# Minibinder variants against a Bacillariaceae galactose-binding like protein

The target was a galactose-binding like protein from Bacillariaceae.

Target sequence: MSTTTLKRDESLTLLSHTSTGTTAKASSILQNNSKVYGPAHALDCTNTLSSWNSEGNPKGKTESFLVIDFSGSGKNHNRTVNPVELVVQFQAGFAAEEITLYRKNNTKADDDNSGDNKPRWLKVDEMEAEDDHESQSFPLYVEEPTTALKIVFNETTDFYGRVIIYQIQIWGKEFGDE

Starting binder sequence: SMTPTKEKMIKYIKRVAKILEKNGSPVFIEIIEELEELAEEFEENPDDVTDEDIEETYNLLEAYREEAEELRRQ

In silico complex, binder last:
Amino acid sequence: MSTTTLKRDESLTLLSHTSTGTTAKASSILQNNSKVYGPAHALDCTNTLSSWNSEGNPKGKTESFLVIDFSGSGKNHNRTVNPVELVVQFQAGFAAEEITLYRKNNTKADDDNSGDNKPRWLKVDEMEAEDDHESQSFPLYVEEPTTALKIVFNETTDFYGRVIIYQIQIWGKEFGDE
Amino acid sequence: SMTPTKEKMIKYIKRVAKILEKNGSPVFIEIIEELEELAEEFEENPDDVTDEDIEETYNLLEAYREEAEELRRQ
Repeated sequence: MSTTTLKRDESLTLLSHTSTGTTAKASSILQNNSKVYGPAHALDCTNTLSSWNSEGNPKGKTESFLVIDFSGSGKNHNRTVNPVELVVQFQAGFAAEEITLYRKNNTKADDDNSGDNKPRWLKVDEMEAEDDHESQSFPLYVEEPTTALKIVFNETTDFYGRVIIYQIQIWGKEFGDE
Repeated sequence: SMTPTKEKMIKYIKRVAKILEKNGSPVFIEIIEELEELAEEFEENPDDVTDEDIEETYNLLEAYREEAEELRRQ
């Protein structure tokens, strides 16, 4: 369930804006056609008609997800952020009614191979979403700064499990900002 | 007999009917009624529902969803 948003704190910035070097990767892309259906379209605030379109998942065994990497470009090397708000806009009929959010575990592995027992992704929260075309906003309570978020879309509403997202926005602060 | 796939399609028909209703265009008025009747038919006569019926129904629903999305964008 999305919350009724209060006026956004003016000190927050759009962390996921492509001008910051943030990139997106997807679990699947319809027809492997990243130019038309790729996840970068979900980060594009200027084109309201483009979207990420996933492949179908008729047996429900494969999760649909996006990974939003705030440190993906070379000049953003080691960029860490404090995310506080997720905004999602689905296409109606191609939505997910449950969203699970993970943050990347930036804890340094215990030197060498002992990191096998450390999860790469740490669960932050679960959120209920509506199958609706309107943008939906969710507060995030991420306890530690991170370099990436993984957004998993469950309880999909399309018969074959396709997900279509016009927009993903991550609002928050750069780590170390005063 | 009722199967999980048929139950899923019945729910999906009803979901698309609701999407069309929320769109509000008068072009969907009769379509919404037909979809509600189709869902009831699948519920009452699951043994008559074939895999081909499921696929054809999905394609029909996808076409209606696309029309609704196009109208929403105008």

All structures and binding outcomes here came from computational prediction, not measurement.

## Trial 1: K8M and K22N

Both mutations lay in binder helix 1. K8 had rested against target F159 and hydrogen-bonded to its backbone, while K22 had formed a salt bridge with target D132. Predicted binding was weaker, so the starting design remained the incumbent. M8 still touched F159 without the hydrogen bond, and N22 had no lasting partner. Either polar loss could have been responsible.

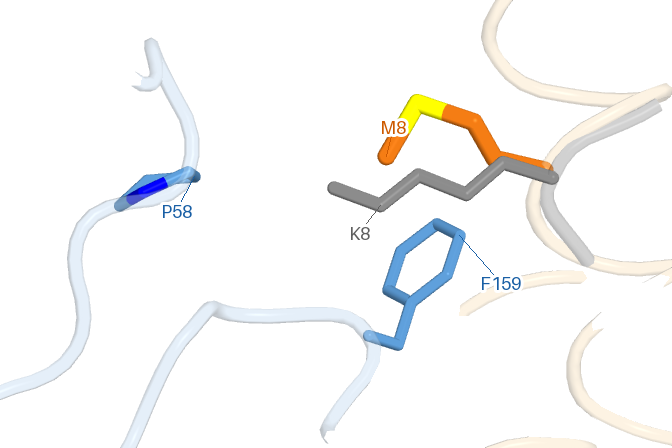
Binder K8M near target P58 and F159, with the old side chain gray, the new one orange and target residues blue. In every panel, a dashed line is a polar contact in that particular model; a bond that most other predictions lack is treated as absent in the text.

## Trial 2: M9N and R72M

Binder M9, in helix 1, had leaned on target F159, and binder R72, in helix 3, on target H133. Predicted affinity was far lower, and the pair was dropped. The binder could not be placed reliably, leaving its contacts unknown. Losing a hydrophobic neighbour of F159 was a plausible cause, though the mutations were not separated.

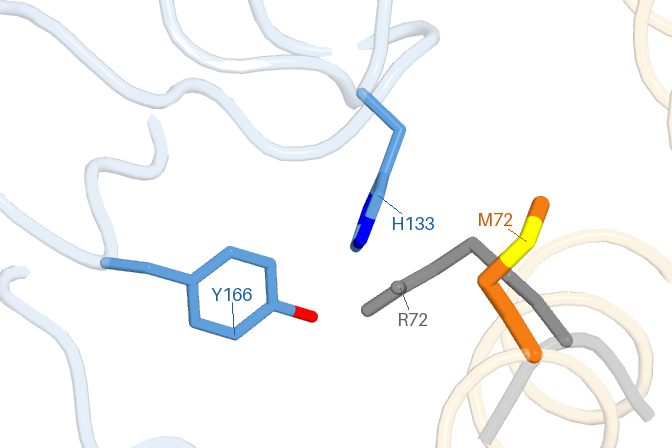
Binder R72M beside target H133 and Y166.

## Trial 3: Y58K

In binder helix 3, Y58 had hydrogen-bonded to target D158 and lain against the loop formed by D158, F159 and Y160. The modelled interaction got much weaker, and tyrosine stayed. No dependable bound arrangement emerged. A flexible lysine with a concentrated charge may have covered this largely aromatic patch poorly.

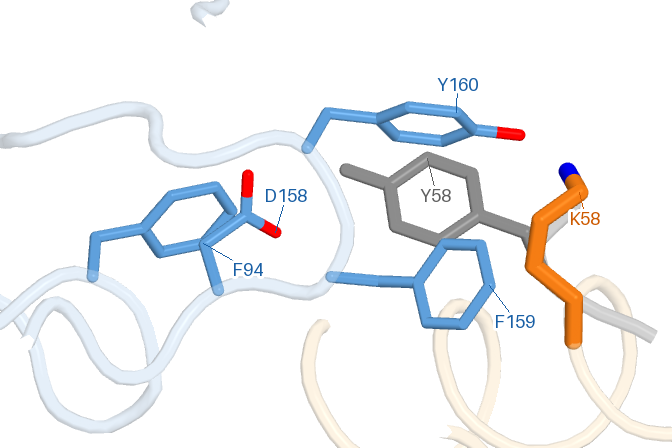
Binder Y58K among target F94, D158, F159 and Y160.

## Trial 4: Y12H

Binder Y12 had met target D158 and F159 from helix 1. Histidine left predicted binding about the same and was not adopted. H12 touched the same residues, suggesting that a smaller aromatic ring could do the job.

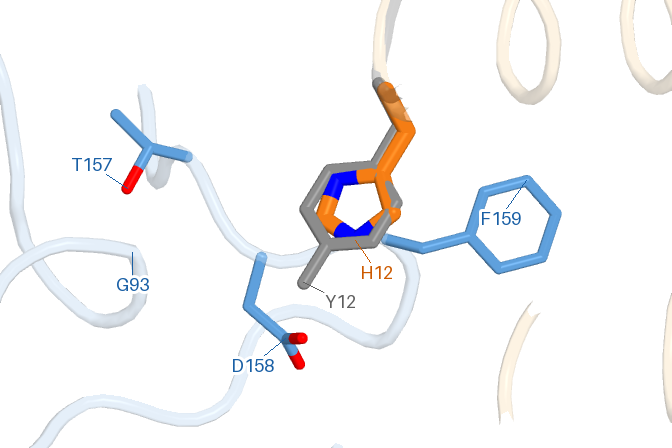
Binder Y12H with target G93, T157, D158 and F159.

## Trial 5: I54F and R65A

In binder helix 3, I54 had touched target F159. Further along, R65 had lain against target F94, hydrogen-bonded to the backbone of target G93 and formed a salt bridge with target D158. The predicted effect was strongly negative, and neither mutation was kept.

F54 made no consistent contact, and A65 only grazed target Q91, A92 and F94, although binder E62 now met F94. Alanine may have left that ring poorly covered, but the bulkier residue at 54 could also have contributed.

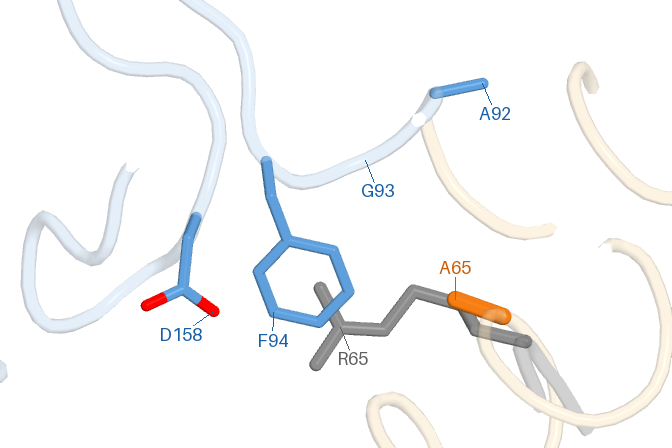
Binder R65A facing target A92, G93, F94 and D158.

## Trial 6: R73K

Near the end of binder helix 3, R73 had touched target L49 and hydrogen-bonded to target Y166. Predicted affinity was higher, and this variant became the incumbent. K73 kept the L49 contact and the positive charge but lost the hydrogen bond, so the contacts did not explain the gain.

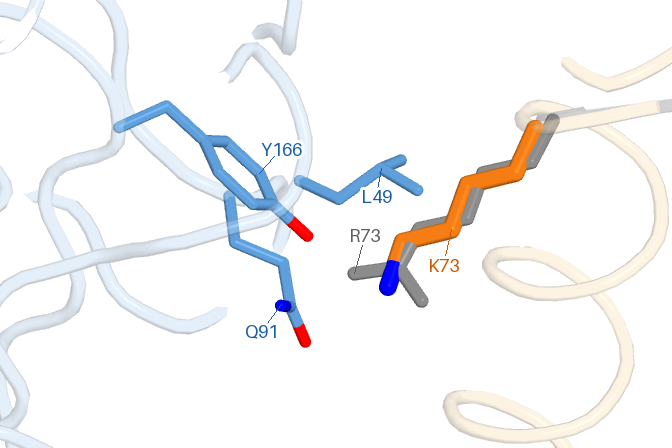
Binder R73K near target L49, Q91 and Y166.

## Trial 7: I19V

Binder I19, in helix 1, had sat against target A92. With valine, predicted binding was much weaker, so isoleucine was retained. V19 merely brushed target A92, G93 and D131. Although just one carbon smaller, valine apparently lacked the reach to fit snugly against the small residues of this surface.

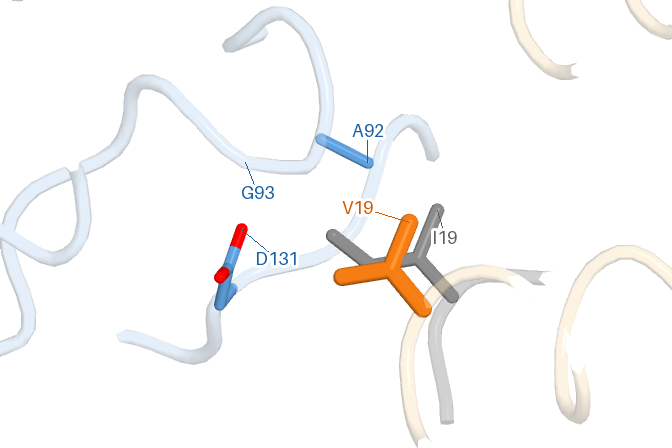
Binder I19V beside target A92, G93 and D131.

## Trial 8: R65W

Tryptophan replaced the helix 3 arginine that linked the binder to target G93, F94 and D158. The modelled interaction got weaker, and the incumbent stood. W65 retained contact only with F94, while binder Y12 gained a hydrogen bond to D158. The large, rigid ring perhaps fitted too poorly to make up for arginine's polar interactions.

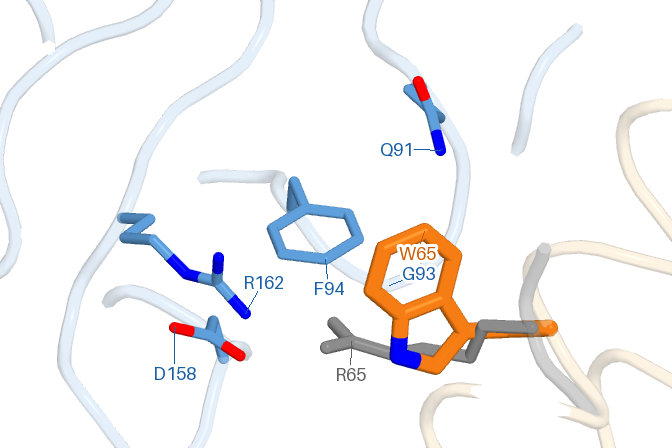
Binder R65W among target Q91, G93, F94, D158 and R162.

## Trial 9: E69T

From binder helix 3, E69 had touched target Q91 and Y166, hydrogen-bonding to the latter. Threonine gave far lower predicted affinity and was rejected. T69 still met Q91 but lost Y166, and added contact between binder Y58 and target D158 did not compensate. Losing the carboxylate probably mattered, and threonine's branched side chain also tends to suit helices poorly.

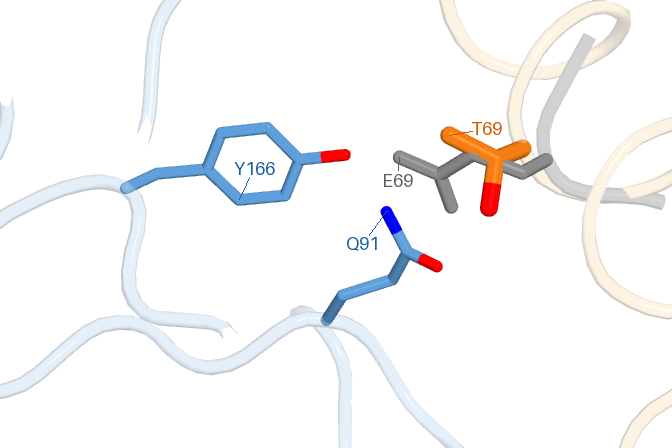
Binder E69T with target Q91 and Y166.

## Trial 10: R65L

Leucine replaced binder R65, which had touched target F94 and made polar links to target G93 and D158. The predicted effect was positive, and R65L joined R73K in the incumbent.

L65 nestled against G93 and F94. Meanwhile, D158 gained a hydrogen bond from binder Y12 and contact with binder Y58. The Y12 bond had also appeared with tryptophan, so leucine's advantage more likely lay in its shape: a medium-sized hydrophobic group seemed to fit this loop well enough to replace the salt bridge.

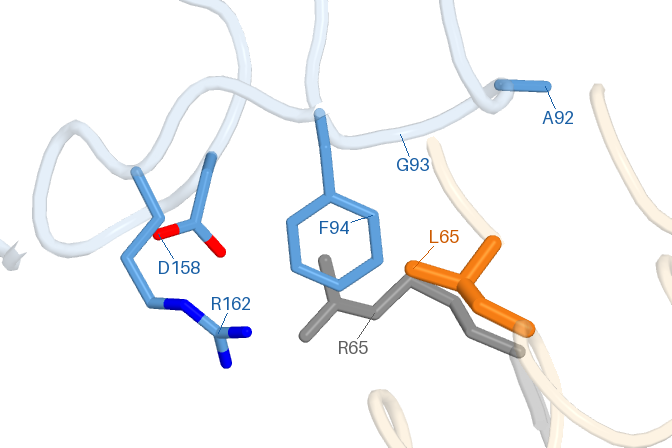
Binder R65L facing target A92, G93, F94, D158 and R162.

## Trial 11: M9D

This mutation put aspartate in binder helix 1, where M9 had touched target F159. Predicted binding became far weaker, and methionine stayed. The variant had no reliable placement on the target. As with the earlier pair containing M9N, a short polar group was probably a poor substitute beside the phenyl ring, and burying a charge would add to the cost.

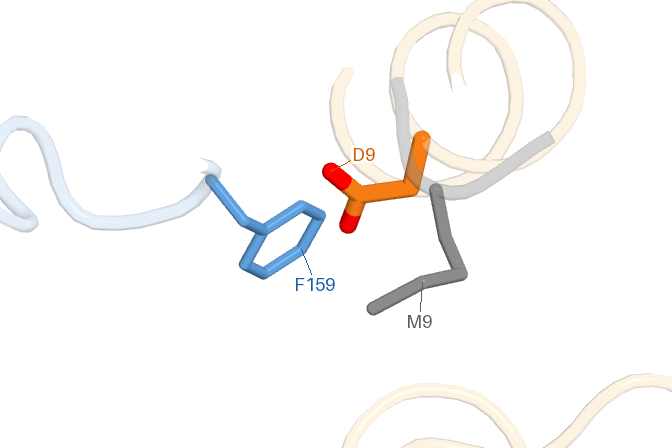
Binder M9D near target F159, with the variant laid onto the earlier design's pose.

## Trial 12: R72Y

Binder R72 had rested on target H133 from helix 3. Predicted affinity hardly moved, and the incumbent was unchanged. Y72 preserved that contact, suggesting that it did not require a charge. Binder T5 also reached target F159, and binder E69 hydrogen-bonded to H133, without evident benefit.

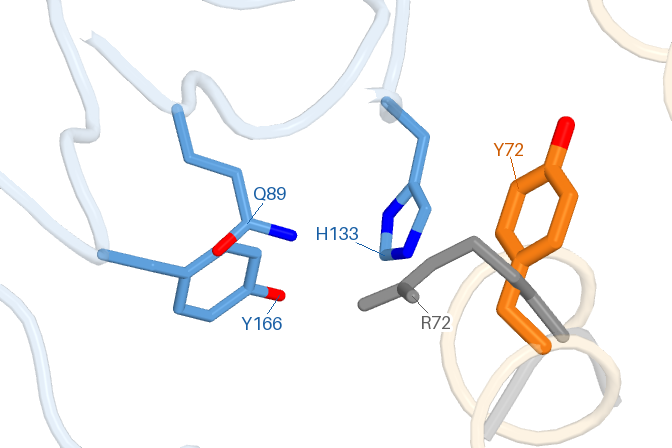
Binder R72Y beside target Q89, H133 and Y166.

## Trial 13: E66N and E69D

Both mutations shortened side chains in binder helix 3. E66 had hydrogen-bonded to target Q91, while E69 had touched Q91 and both touched and hydrogen-bonded to target Y166. The modelled interaction got stronger, and both were carried forward.

N66 and D69 preserved those contacts, and binder K73 gained a hydrogen bond to Y166. Unlike threonine, aspartate retained the carboxylate at 69. Shorter side chains may have allowed a tidier polar network, but neither mutation could be credited alone.

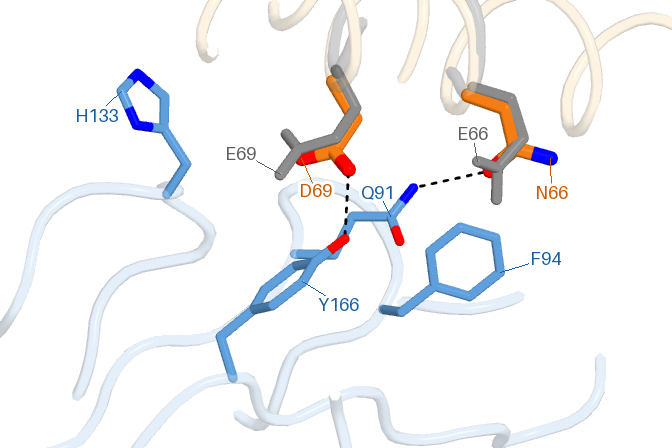
Binder E69D and E66N with target Q91, F94, H133 and Y166.

## Trial 14: I54Q

Binder I54, in helix 3, had been part of the cluster around target F159. The predicted effect of glutamine was roughly neutral, and it was not kept. Q54 had no persistent target contact, which suggested that this position was a dispensable part of the cluster.

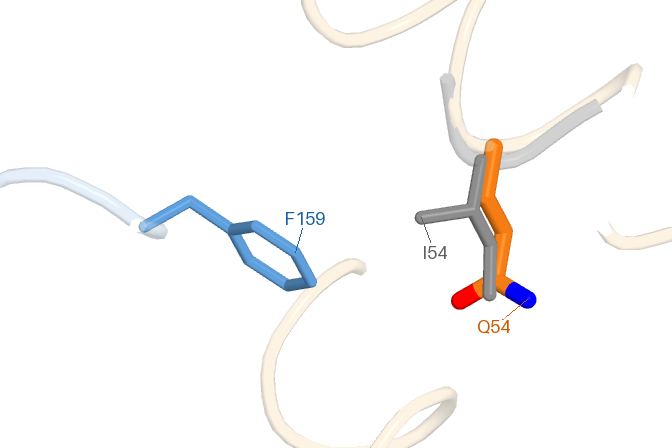
Binder I54Q near target F159.

## Trial 15: K22N

This time binder K22, the helix 1 salt-bridge partner of target D132, was mutated alone. Predicted binding was essentially unchanged, and lysine stayed. N22 again found no steady partner. The bridge therefore seemed to add little, pointing to K8M as the likelier cause in trial 1, although the incumbent had since changed.

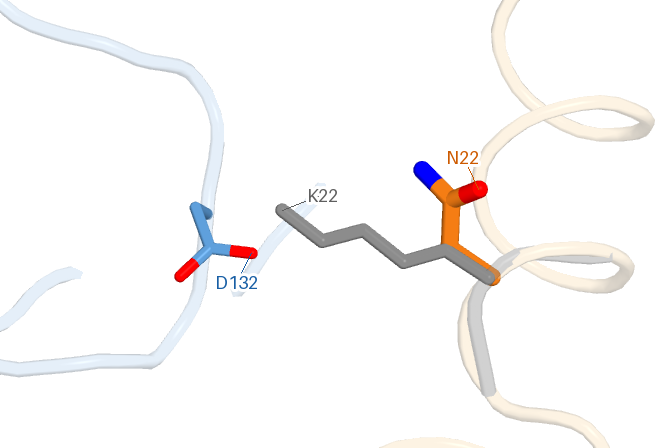
Binder K22N beside target D132.

## Trial 16: R15Y and R72N

In binder helix 1, R15 had formed salt bridges with target E97 and D131 and touched target T157. In helix 3, R72 had met target H133. Together the mutations left predicted affinity similar, and neither was adopted.

Y15 lay against D131 and T157 and hydrogen-bonded to D131, while N72 still touched H133. New hydrogen bonds joined binder E55 to target Y160 and binder Y58 to target R162, possibly offsetting the lost salt bridges.

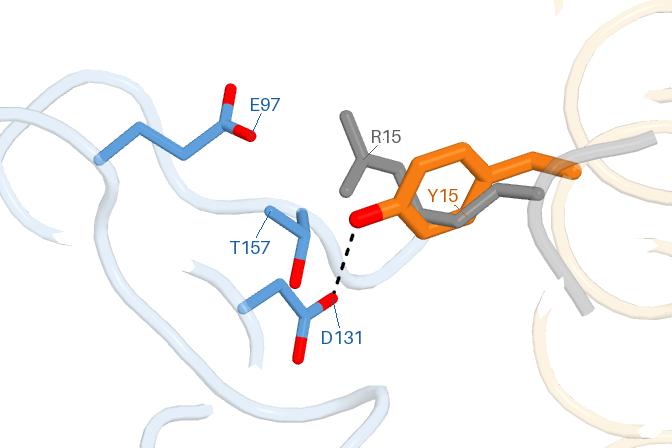
Binder R15Y among target E97, D131 and T157.

## Trial 17: K8R and Y58R

Binder K8, in helix 1, had touched target F159 and bonded to its backbone. Binder Y58, in helix 3, had covered target D158, F159 and Y160, with a hydrogen bond to D158. The modelled interaction stayed about as strong, and the incumbent remained.

R8 reproduced lysine's contacts. R58 lost D158 but lay against F159 and Y160 and hydrogen-bonded to Y160. Binder E55 also bonded to Y160, and binder E62 touched target F94. Arginine's flat end may suit aromatic neighbours better than lysine's, although K8R and the changed incumbent clouded comparison with trial 3.

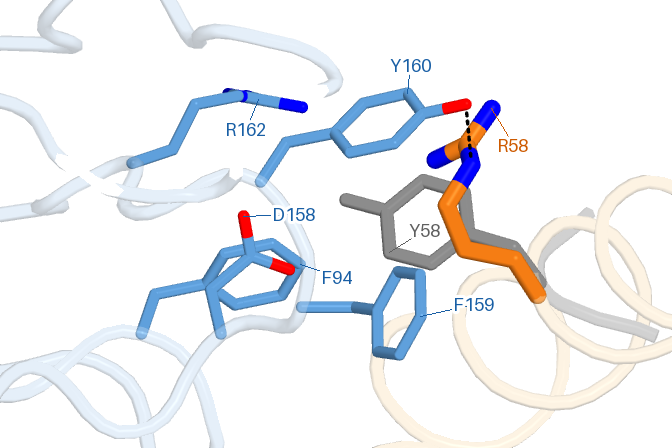
Binder Y58R with target F94, D158, F159, Y160 and R162.

## Trial 18: Y58L

Leucine replaced binder Y58, removing the ring that lay along target D158 to Y160 and the hydroxyl that bonded to D158. There was little change in predicted binding, so tyrosine was retained. L58 still touched F159 and Y160, while binder I54 lost contact with F159. Covering the aromatic pair apparently mattered more than the hydrogen bond, at least in this incumbent.

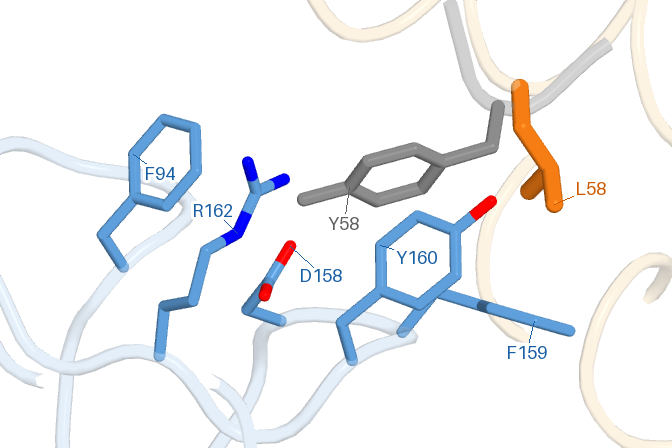
Binder Y58L facing target F94, D158, F159, Y160 and R162.

## The final design

The best design overall was the incumbent from trial 13, carrying R65L, E66N, D69 in place of E69, and R73K. Its predicted binding was far stronger than that of the starting design, and its interface was modelled with confidence. That interface also included a salt bridge between binder E62 and target R162.

Final binder sequence: SMTPTKEKMIKYIKRVAKILEKNGSPVFIEIIEELEELAEEFEENPDDVTDEDIEETYNLLEAYLNEADELRKQ

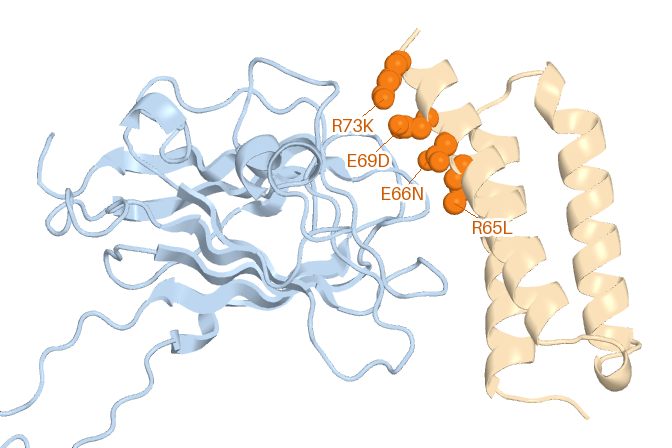
The final complex, with the target pale blue, the binder pale orange and side chains that differ from the start as orange spheres.

## What the predictions favored

Around target F159 and Y160, the predictions favored hydrophobic cover from binder M9 and a residue at 58 able to lie against both rings. Tyrosine and leucine served there, as did arginine alongside K8R. At binder position 8, lysine or arginine supplied a hydrogen bond to the F159 backbone.

Along the target loop from A92 to F94, size appeared decisive. Isoleucine was preferred to valine at binder position 19, and leucine to arginine or tryptophan at 65. Target Q91 and Y166 were best served by a polar set on the binder: N66 together with D69, supported by K73. Binder positions 12, 22, 54 and 72 each tolerated a substitution, as did 15 in a paired trial.

The predictions argued against short polar residues at binder position 9, shortening I19, lysine at 58, tryptophan at 65 and threonine in place of the carboxylate at 69. Methionine at 8 and alanine at 65 were also suspect, though each was tested only in combination.